# Refining a helical minibinder against a Eubacterium DUF4363 protein

The starting design is a 65-residue minibinder that lays two helices along the N-terminal helix of its target, a DUF4363 family protein from Eubacterium.

Target sequence: MKRIWIAVALLIISAGLCTYEQIYIEDFCDKVVYMTEHEDADGIKELWKKKNDVIYIFSEHDMVDDLAVSIEQLDSKSGEKQKEALAEIRALTYAYHENQRITLSNIF

Starting binder: QLSIVTIIHTIILILLVYELKEIKKEGEEEEMEEEEKEILEIMIGIAIILILRNIQKIKNQLHHQ

Modelled complex:
């Protein structure tokens, strides 16, 4: 009897972890994309400052590093170059989100 | 390389599989109530889904695009 409740607890922890991770990553990606569309470079930098530690915990570092570098370089850019940087960040965010997406087709 | 969360989750799933195996072994040595058998089958099904998701996540992290 005790053993079955241990198994229930492990199931809840696993399912909860999956759910929290998915929501966190999707919320992050949605906000970054929104900010690139509204040319909110300062907002993207503030969001990254607040959330980068958790994103690195959830994600393989090589996948995140390109996005991190692009966000860090926003300060040195203005005008058309900033628009290009924002488009790059949006593309990297879509690629990051696609890498984190879980589908049955990727298992096979 | 694998993320920290993926490694932790893999450990959790290994522990879960061990516990489910022990529950099934104990149920074969002692007669299980029908309700307990149904709960066990549901838990095994959920565990398989979670394991498949974790395998996909591992694939995504090792086959970085």
């Amino acid at each position: 009897m005790k053993r079955i409740w241990i198994a229930v607890a492990l199931l809840i922890i696993s399912a909860g972890l999956c759910t929290y991770e998915q929501i966190y990553i999707e919320d992050f990606c949605d906000k970054v994309v929104y900010m690139t569309e509204h040319e909110d470079a300062d907002g993207i930098k503030e969001l990254w400052k607040k959330k980068n530690d958790v994103i690195y915990i959830f994600s393989e570092h090589d996948m995140v590093d390109d996005l991190a570098v692009s966000i860090e370089q926003l300060d040195s850019k203005s005008g058309e170059k900033q628009k290009e940087a924002l488009a790059e960040i949006r593309a990297l965010t879509y690629a990051y989100h696609e890498n984190q997406r879980i589908t049955l087709s990727n298992i096979f | 390389q694998l993320s920290i969360v993926t490694i932790i989750h893999t450990i959790i799933l290994i522990l879960l599989v061990y516990e489910l195996k022990e529950i099934k072994k104990e149920g074969e040595e002692e007669e299980m109530e029908e309700e307990e058998k149904e709960i066990l089958e549901i838990m095994i099904g959920i565990a398989i889904i979670l394991i498949l998701r974790n395998i996909q996540k591992i694939k995504n992290q090792l086959h970085h695009q």

Binder Leu16, Met43 and Ile46 cover a hydrophobic stripe formed by target Ala7, Val8, Leu10 and Leu11. At one end, binder Glu19 and Glu26 form salt bridges with target Arg3. At the other, the binder's termini reach the regions around target Phe58 and Asn99.

All structures and binding effects here are computed, and none has been tested experimentally. Each variant adds binder mutations to the reference, the best design so far.

## 1. E19K, E22W, A47I, R53Y

Binder Glu19 and Glu22 meet target Arg3, Ala47 grazes target Leu11, and Arg53 rests on target Cys18. The variant scores below the reference.

Tyr53 hydrogen-bonds to target Gln22, but Lys19 loses the salt bridge and Trp22 finds no steady partner. Placing a positive charge near target Arg3 may outweigh the gains, even though binder Glu36 now pairs with that arginine.

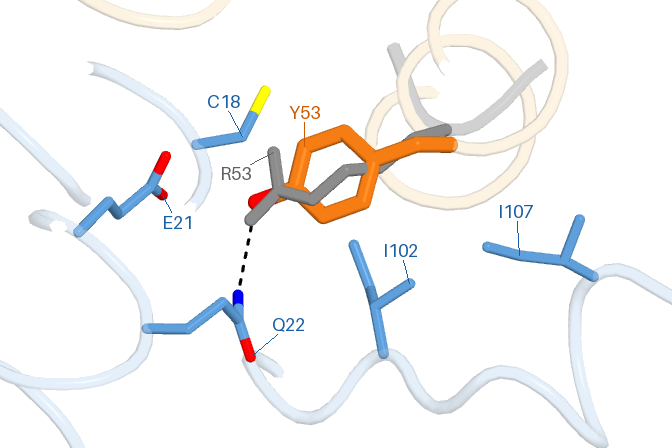
R53Y, with the old side chain in gray, the new one in orange, and target Cys18, Gln22 and Ile102 in blue. Only one of the repeated predictions is pictured each time, with dashes for its possible hydrogen bonds; a bond that most other predictions lack is treated as absent in the text.

## 2. I23V, Q56N, K57R, H64R

Ile23 contacts target Arg3 and Ile4, Gln56 brushes target Asn106, Lys57 pairs with target Glu21, and His64 touches target Met63. Together, the mutations are predicted to diminish binding sharply.

No reliable bound arrangement emerges, so contacts cannot explain why these mostly conservative changes cost so much.

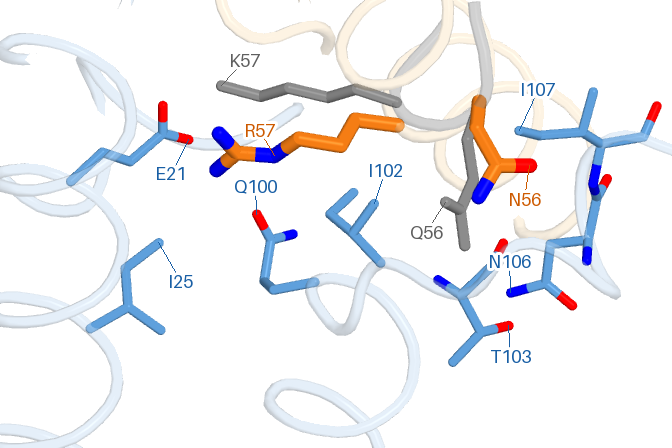
K57R and Q56N overlaid on the reference pose, near target Glu21, Ile102 and Asn106.

## 3. Q1R, L13S, R53Y

Gln1 and Leu13 only skim target Glu60 and Ser14, respectively, while Arg53 meets target Cys18. This variant ranks far lower.

Tyr53 hydrogen-bonds to target Glu21 and Gln22, while Ser13 has no steady contact. The contacts do not explain the drop, though serine may support the binder's helix less well than leucine.

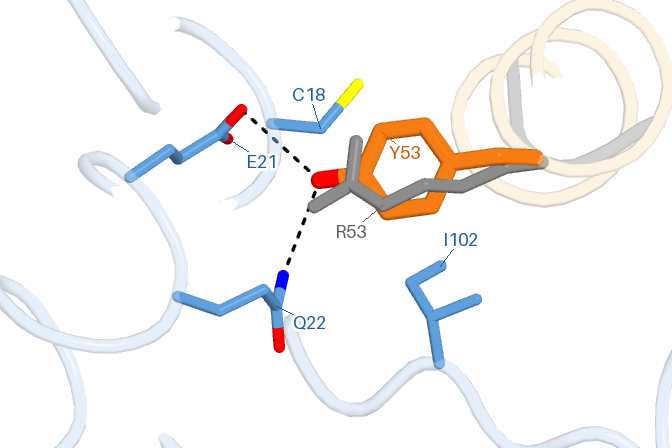
R53Y beside target Cys18, Glu21, Gln22 and Ile102.

## 4. E22D, I46H, Q61M, H64Q

The original residues touch target Arg3, Leu11, Glu60 and Met63, in that order. The modelled interaction gets weaker.

Asp22 gains a salt bridge to target Arg3, and Gln64 a hydrogen bond to target Asn99. However, polar His46 now faces hydrophobic target Leu11 and Met61 makes only glancing contact, which may cancel those gains.

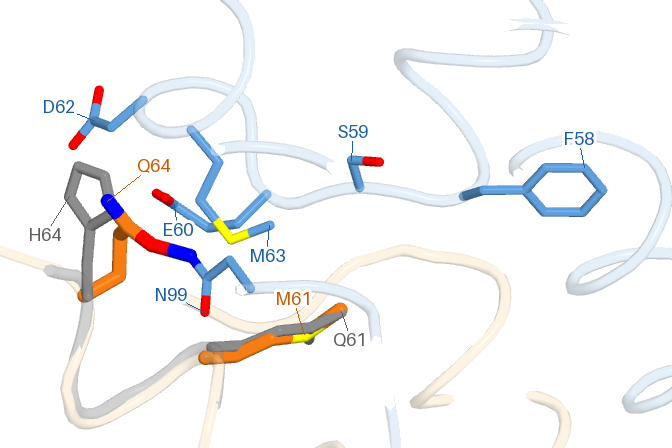
H64Q and Q61M near target Glu60, Met63 and Asn99.

## 5. H9I, I23W, M43E

His9 hydrogen-bonds to target Ser14, Ile23 meets target Arg3 and Ile4, and Met43 covers target Ala7, Val8 and Leu11. The result scores far below the reference.

Its placement is uncertain. Burying glutamate against the hydrophobic stripe is a plausible cost, as is removing the polar side chain at position 9.

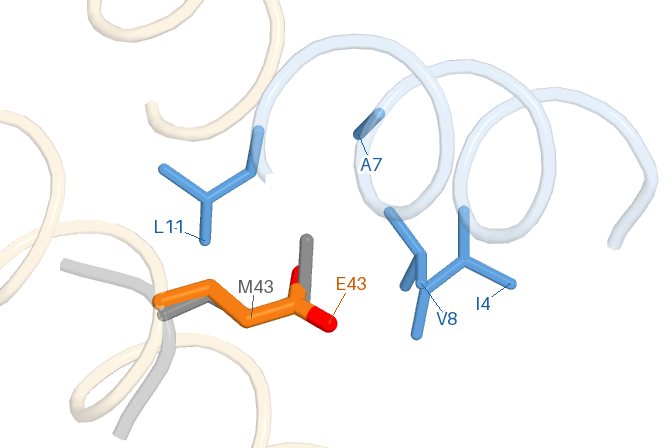
M43E with target Ile4, Ala7, Val8 and Leu11.

## 6. Q1P, V5A, H9N, L15Q

Val5 nestles against target Leu17, Ile57 and Phe58, and His9 bonds to target Ser14. Gln1 and Leu15 lightly touch target Glu60 and Leu10. Predicted binding diminishes greatly.

Asn9 keeps the hydrogen bond and Pro1 meets target His61, but Ala5 covers less surface and Gln15 has no steady partner. No single mutation can be blamed.

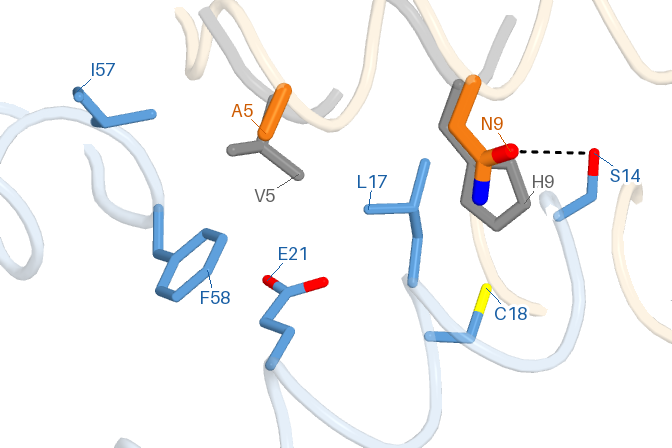
H9N and V5A near target Ser14, Leu17, Ile57 and Phe58.

## 7. R53E, Q56I, H64Q

Arg53 lies against target Cys18, Gln56 grazes target Ile102, Thr103 and Asn106, and His64 contacts target Met63. The modelled interaction becomes much weaker.

Glu53 shifts to target Ile102, Ile56 to target Ile107, and Gln64 to target Glu60. Repulsion between Glu53 and nearby target Glu21 may contribute.

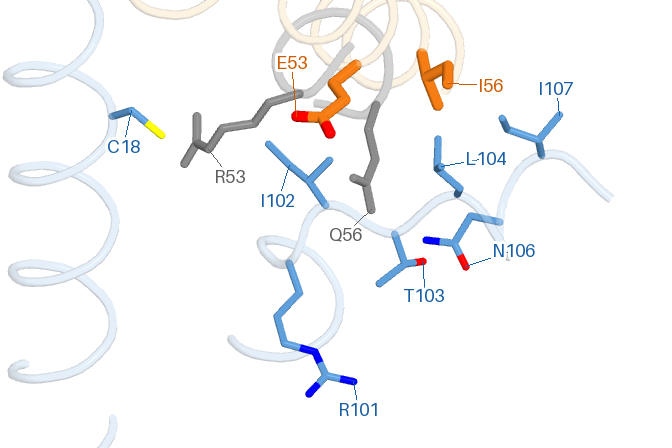
R53E and Q56I among target Cys18, Ile102 and Ile107.

## 8. V5A, L52K, R53Y

Val5 contacts target Leu17, Ile57 and Phe58, Leu52 just reaches target Ile107, and Arg53 touches target Cys18. This combination ranks higher and becomes the reference.

Tyr53 spans target Cys18, Gln22, Ile102 and Ile107, hydrogen-bonding to the glutamine. Lys52 leans on target Ile107, Ala5 keeps a backbone hydrogen bond to target Ile57, and binder Ile49 and Leu50 join the interface. Tyrosine's ring and hydroxyl seem suited to this mixed surface, though variants 1 and 3 show that it guarantees nothing.

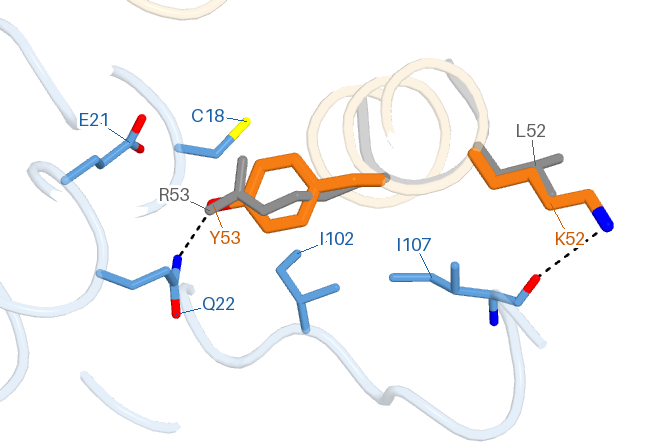
R53Y and L52K with target Cys18, Gln22, Ile102 and Ile107.

## 9. L15F, L20F, K52V

Leu15 and Leu20 skim target Leu10 and Ala7, while Lys52 rests on target Ile107. The variant falls far below the reference.

It cannot be placed reliably. The aromatic rings might crowd the interface edge, and valine is less favorable in a helix than lysine.

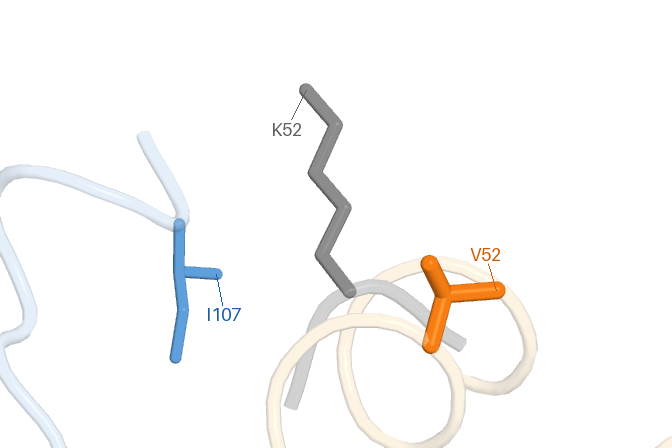
K52V overlaid on the reference pose beside target Ile107.

## 10. L16I, E19D, K57N, H64D

Leu16 sits among target Ala7, Leu10 and Leu11. Glu19 and Lys57 pair with target Arg3 and Glu21, and His64 meets target Met63. These mutations are predicted to diminish binding severely.

With no dependable pose, explanations are tentative. Isoleucine branches closer to the backbone than leucine and may fit the stripe poorly, while aspartate has less reach than glutamate.

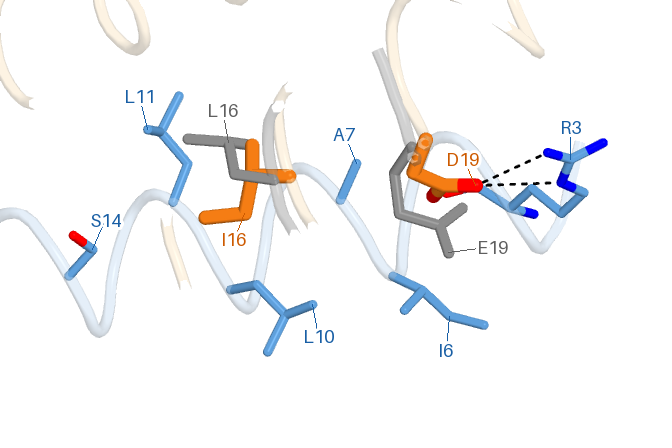
L16I and E19D near target Arg3, Ala7, Leu10 and Leu11.

## 11. Q1M, K52I, Y53Q

Gln1 brushes target Glu60, Lys52 contacts target Ile107, and Tyr53 bridges the surfaces around target Gln22 and Ile102. The design ranks lower.

Gln53 retains only target Ile102, Ile52 scarcely reaches target Ile107, and Met1 remains peripheral. Losing the ring's broad contact probably contributes.

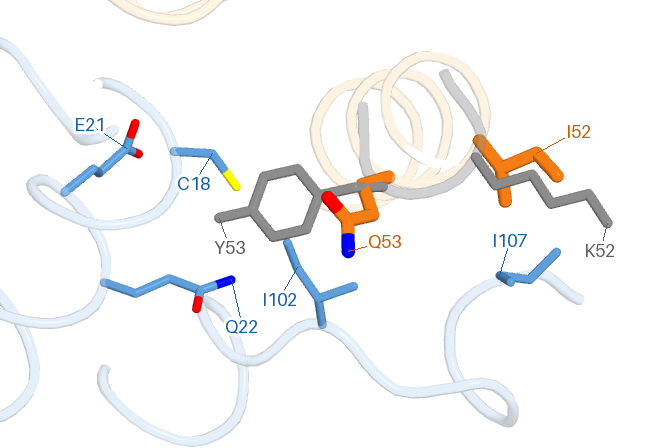
Y53Q and K52I with target Cys18, Gln22, Ile102 and Ile107.

## 12. H9N, L15Q, I39L, K57M

His9 bonds to target Ser14, Leu15 and Ile39 graze target Leu10 and Ile4, and Lys57 pairs with target Glu21 while touching target Ile102. The set is predicted to boost binding and is carried forward.

Asn9 keeps the hydrogen bond and reaches target Leu17, Gln15 settles against target Leu10, and Leu39 stays marginal. Met57 retains target Ile102 without the salt bridge, a loss perhaps offset by Tyr53 now bonding to target Glu21.

The reference now holds every mutation from variant 6 except Q1P, suggesting that either the proline or the different background mattered there.

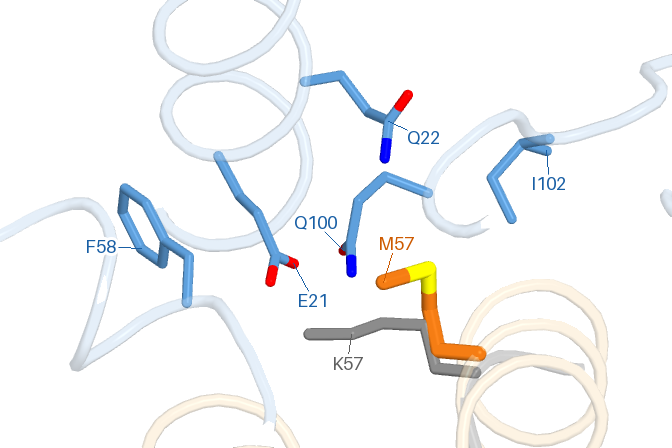
K57M near target Glu21, Phe58 and Ile102.

## 13. N9D, L16I, E22D, N60D

Asn9 bonds to target Ser14, Leu16 covers the hydrophobic stripe, Glu22 touches target Arg3, and Asn60 bonds to the backbone of target Asn99 and Arg101. The variant scores far below the reference.

Its bound geometry is unresolved. Unlike asparagine, an aspartate side chain cannot donate hydrogen bonds to backbone carbonyls, which may matter at position 60. L16I is again a suspect.

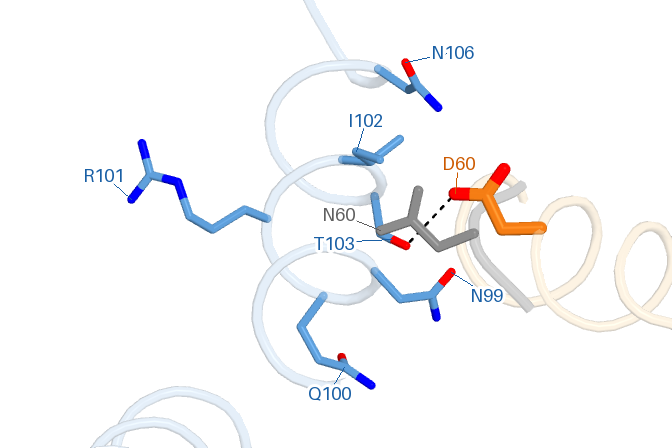
N60D beside target Asn99, Gln100 and Arg101.

## 14. E36D, I44V, K59A

None of these binder residues has a steady target contact. Predicted binding is essentially unchanged, and the reference stays.

Asp36 just brushes target Ile4, while Val44 and Ala59 remain unengaged, which probably explains the tolerance.

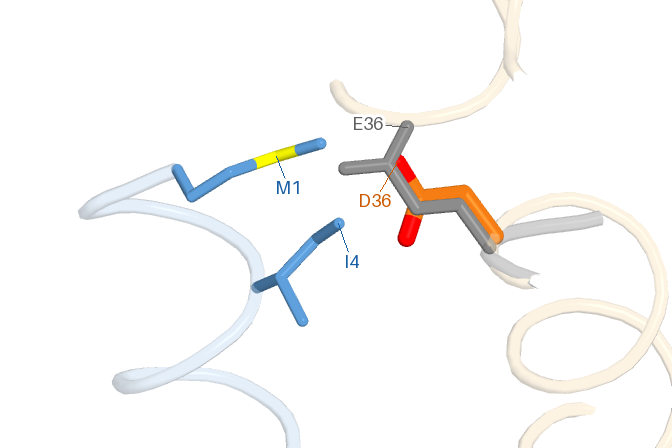
E36D near target Met1 and Ile4.

## 15. S3V, E22R, M57L, N60Q

Ser3 lies against target Phe58 and Ser59, Glu22 against target Arg3, and Met57 against target Ile102. Asn60 bonds to the target backbone. The modelled interaction gets far weaker.

No trustworthy pose results. Arg22 may repel target Arg3, and glutamine's extra carbon may misalign the hydrogen bonds at position 60.

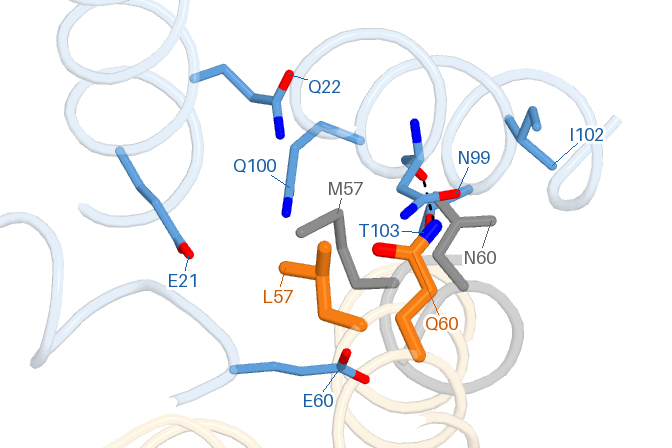
N60Q and M57L with target Glu21, Asn99 and Ile102.

## 16. S3Y, E19D, L50R

Ser3 touches target Phe58 and Ser59, Glu19 pairs with target Arg3, and Leu50 covers target Ser14, Ala15 and Cys18. This variant ranks much lower.

The binder's position is uncertain, but a long, charged arginine likely fits poorly on leucine's uncharged patch. Bulkier Tyr3 and shorter Asp19 could add to the cost.

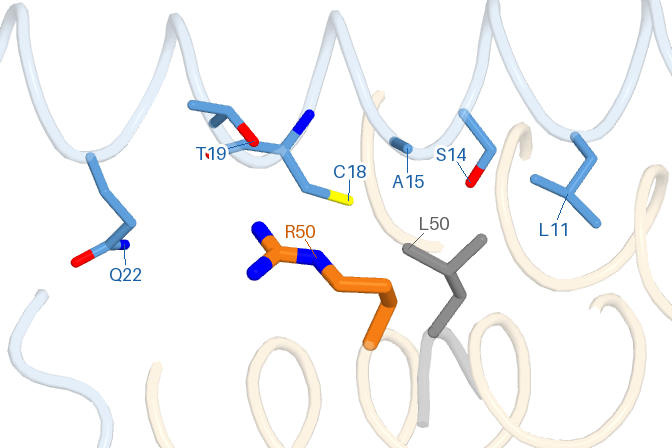
L50R overlaid on the reference pose near target Ser14, Ala15 and Cys18.

## 17. L13R, L16M, H64Y

Leu13 skims target Ser14, Leu16 contacts target Ala7, Leu10 and Leu11, and His64 hydrogen-bonds to target Glu60. Binding is predicted to diminish steeply.

Arg13 bonds to target Ser14, apparently displacing binder Asn9. Met16 loses target Ala7, and Tyr64 gives up target Glu60. The new contacts seem not to repay those they replace.

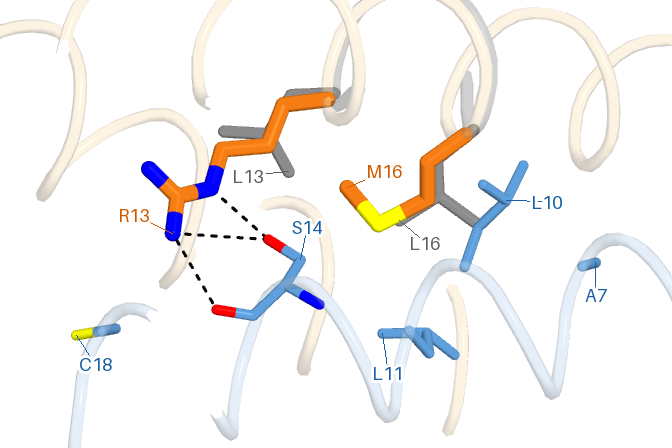
L16M and L13R with target Ala7, Leu10, Leu11 and Ser14.

## The final design and what the predictions favor

Variant 12 is the best overall and ranks far above the start. It carries V5A, H9N, L15Q, I39L, L52K, R53Y and K57M.

Final binder: QLSIATIINTIILIQLVYELKEIKKEGEEEEMEEEEKELLEIMIGIAIILIKYNIQMIKNQLHHQ

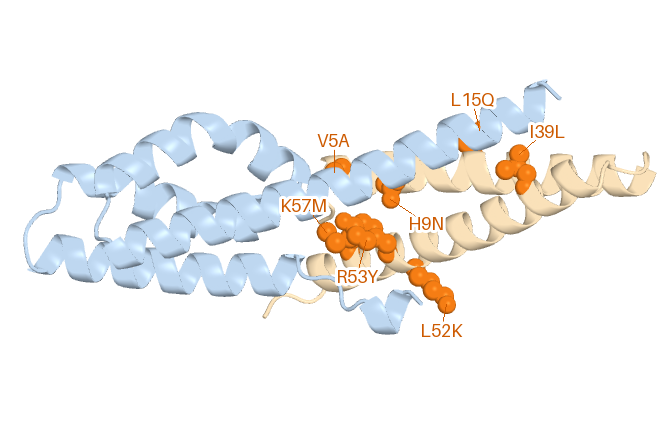
The final complex, with the target in pale blue, the binder in pale orange, and side chains changed from the start as orange spheres.

Because mutations always come in groups, individual preferences are inferences. The predictions favor a hydrophobic core of binder Leu16, Met43, Ile46 and Leu50 along the target's first helix. Tyr53 offers both a broad ring and hydrogen bonds to target Glu21 and Gln22. Around it, binder Ile49, Lys52 and Met57 supply nonpolar surface for target Ile102, Ile107 and Phe108.

The favored polar contacts are glutamates at binder positions 19 and 26 for target Arg3, a neutral hydrogen-bonding side chain at 9 for target Ser14, and asparagine at 60 for the backbone of target Asn99 and Arg101. Alanine suffices at position 5, whose backbone bonds to target Ile57.

The predictions argue against charged or polar replacements in the hydrophobic core, positive charges facing target Arg3, and an acid at binder position 53. Even conservative changes to binder Leu16, Glu19 or Asn60 deserve caution, since every variant that alters them ranks lower.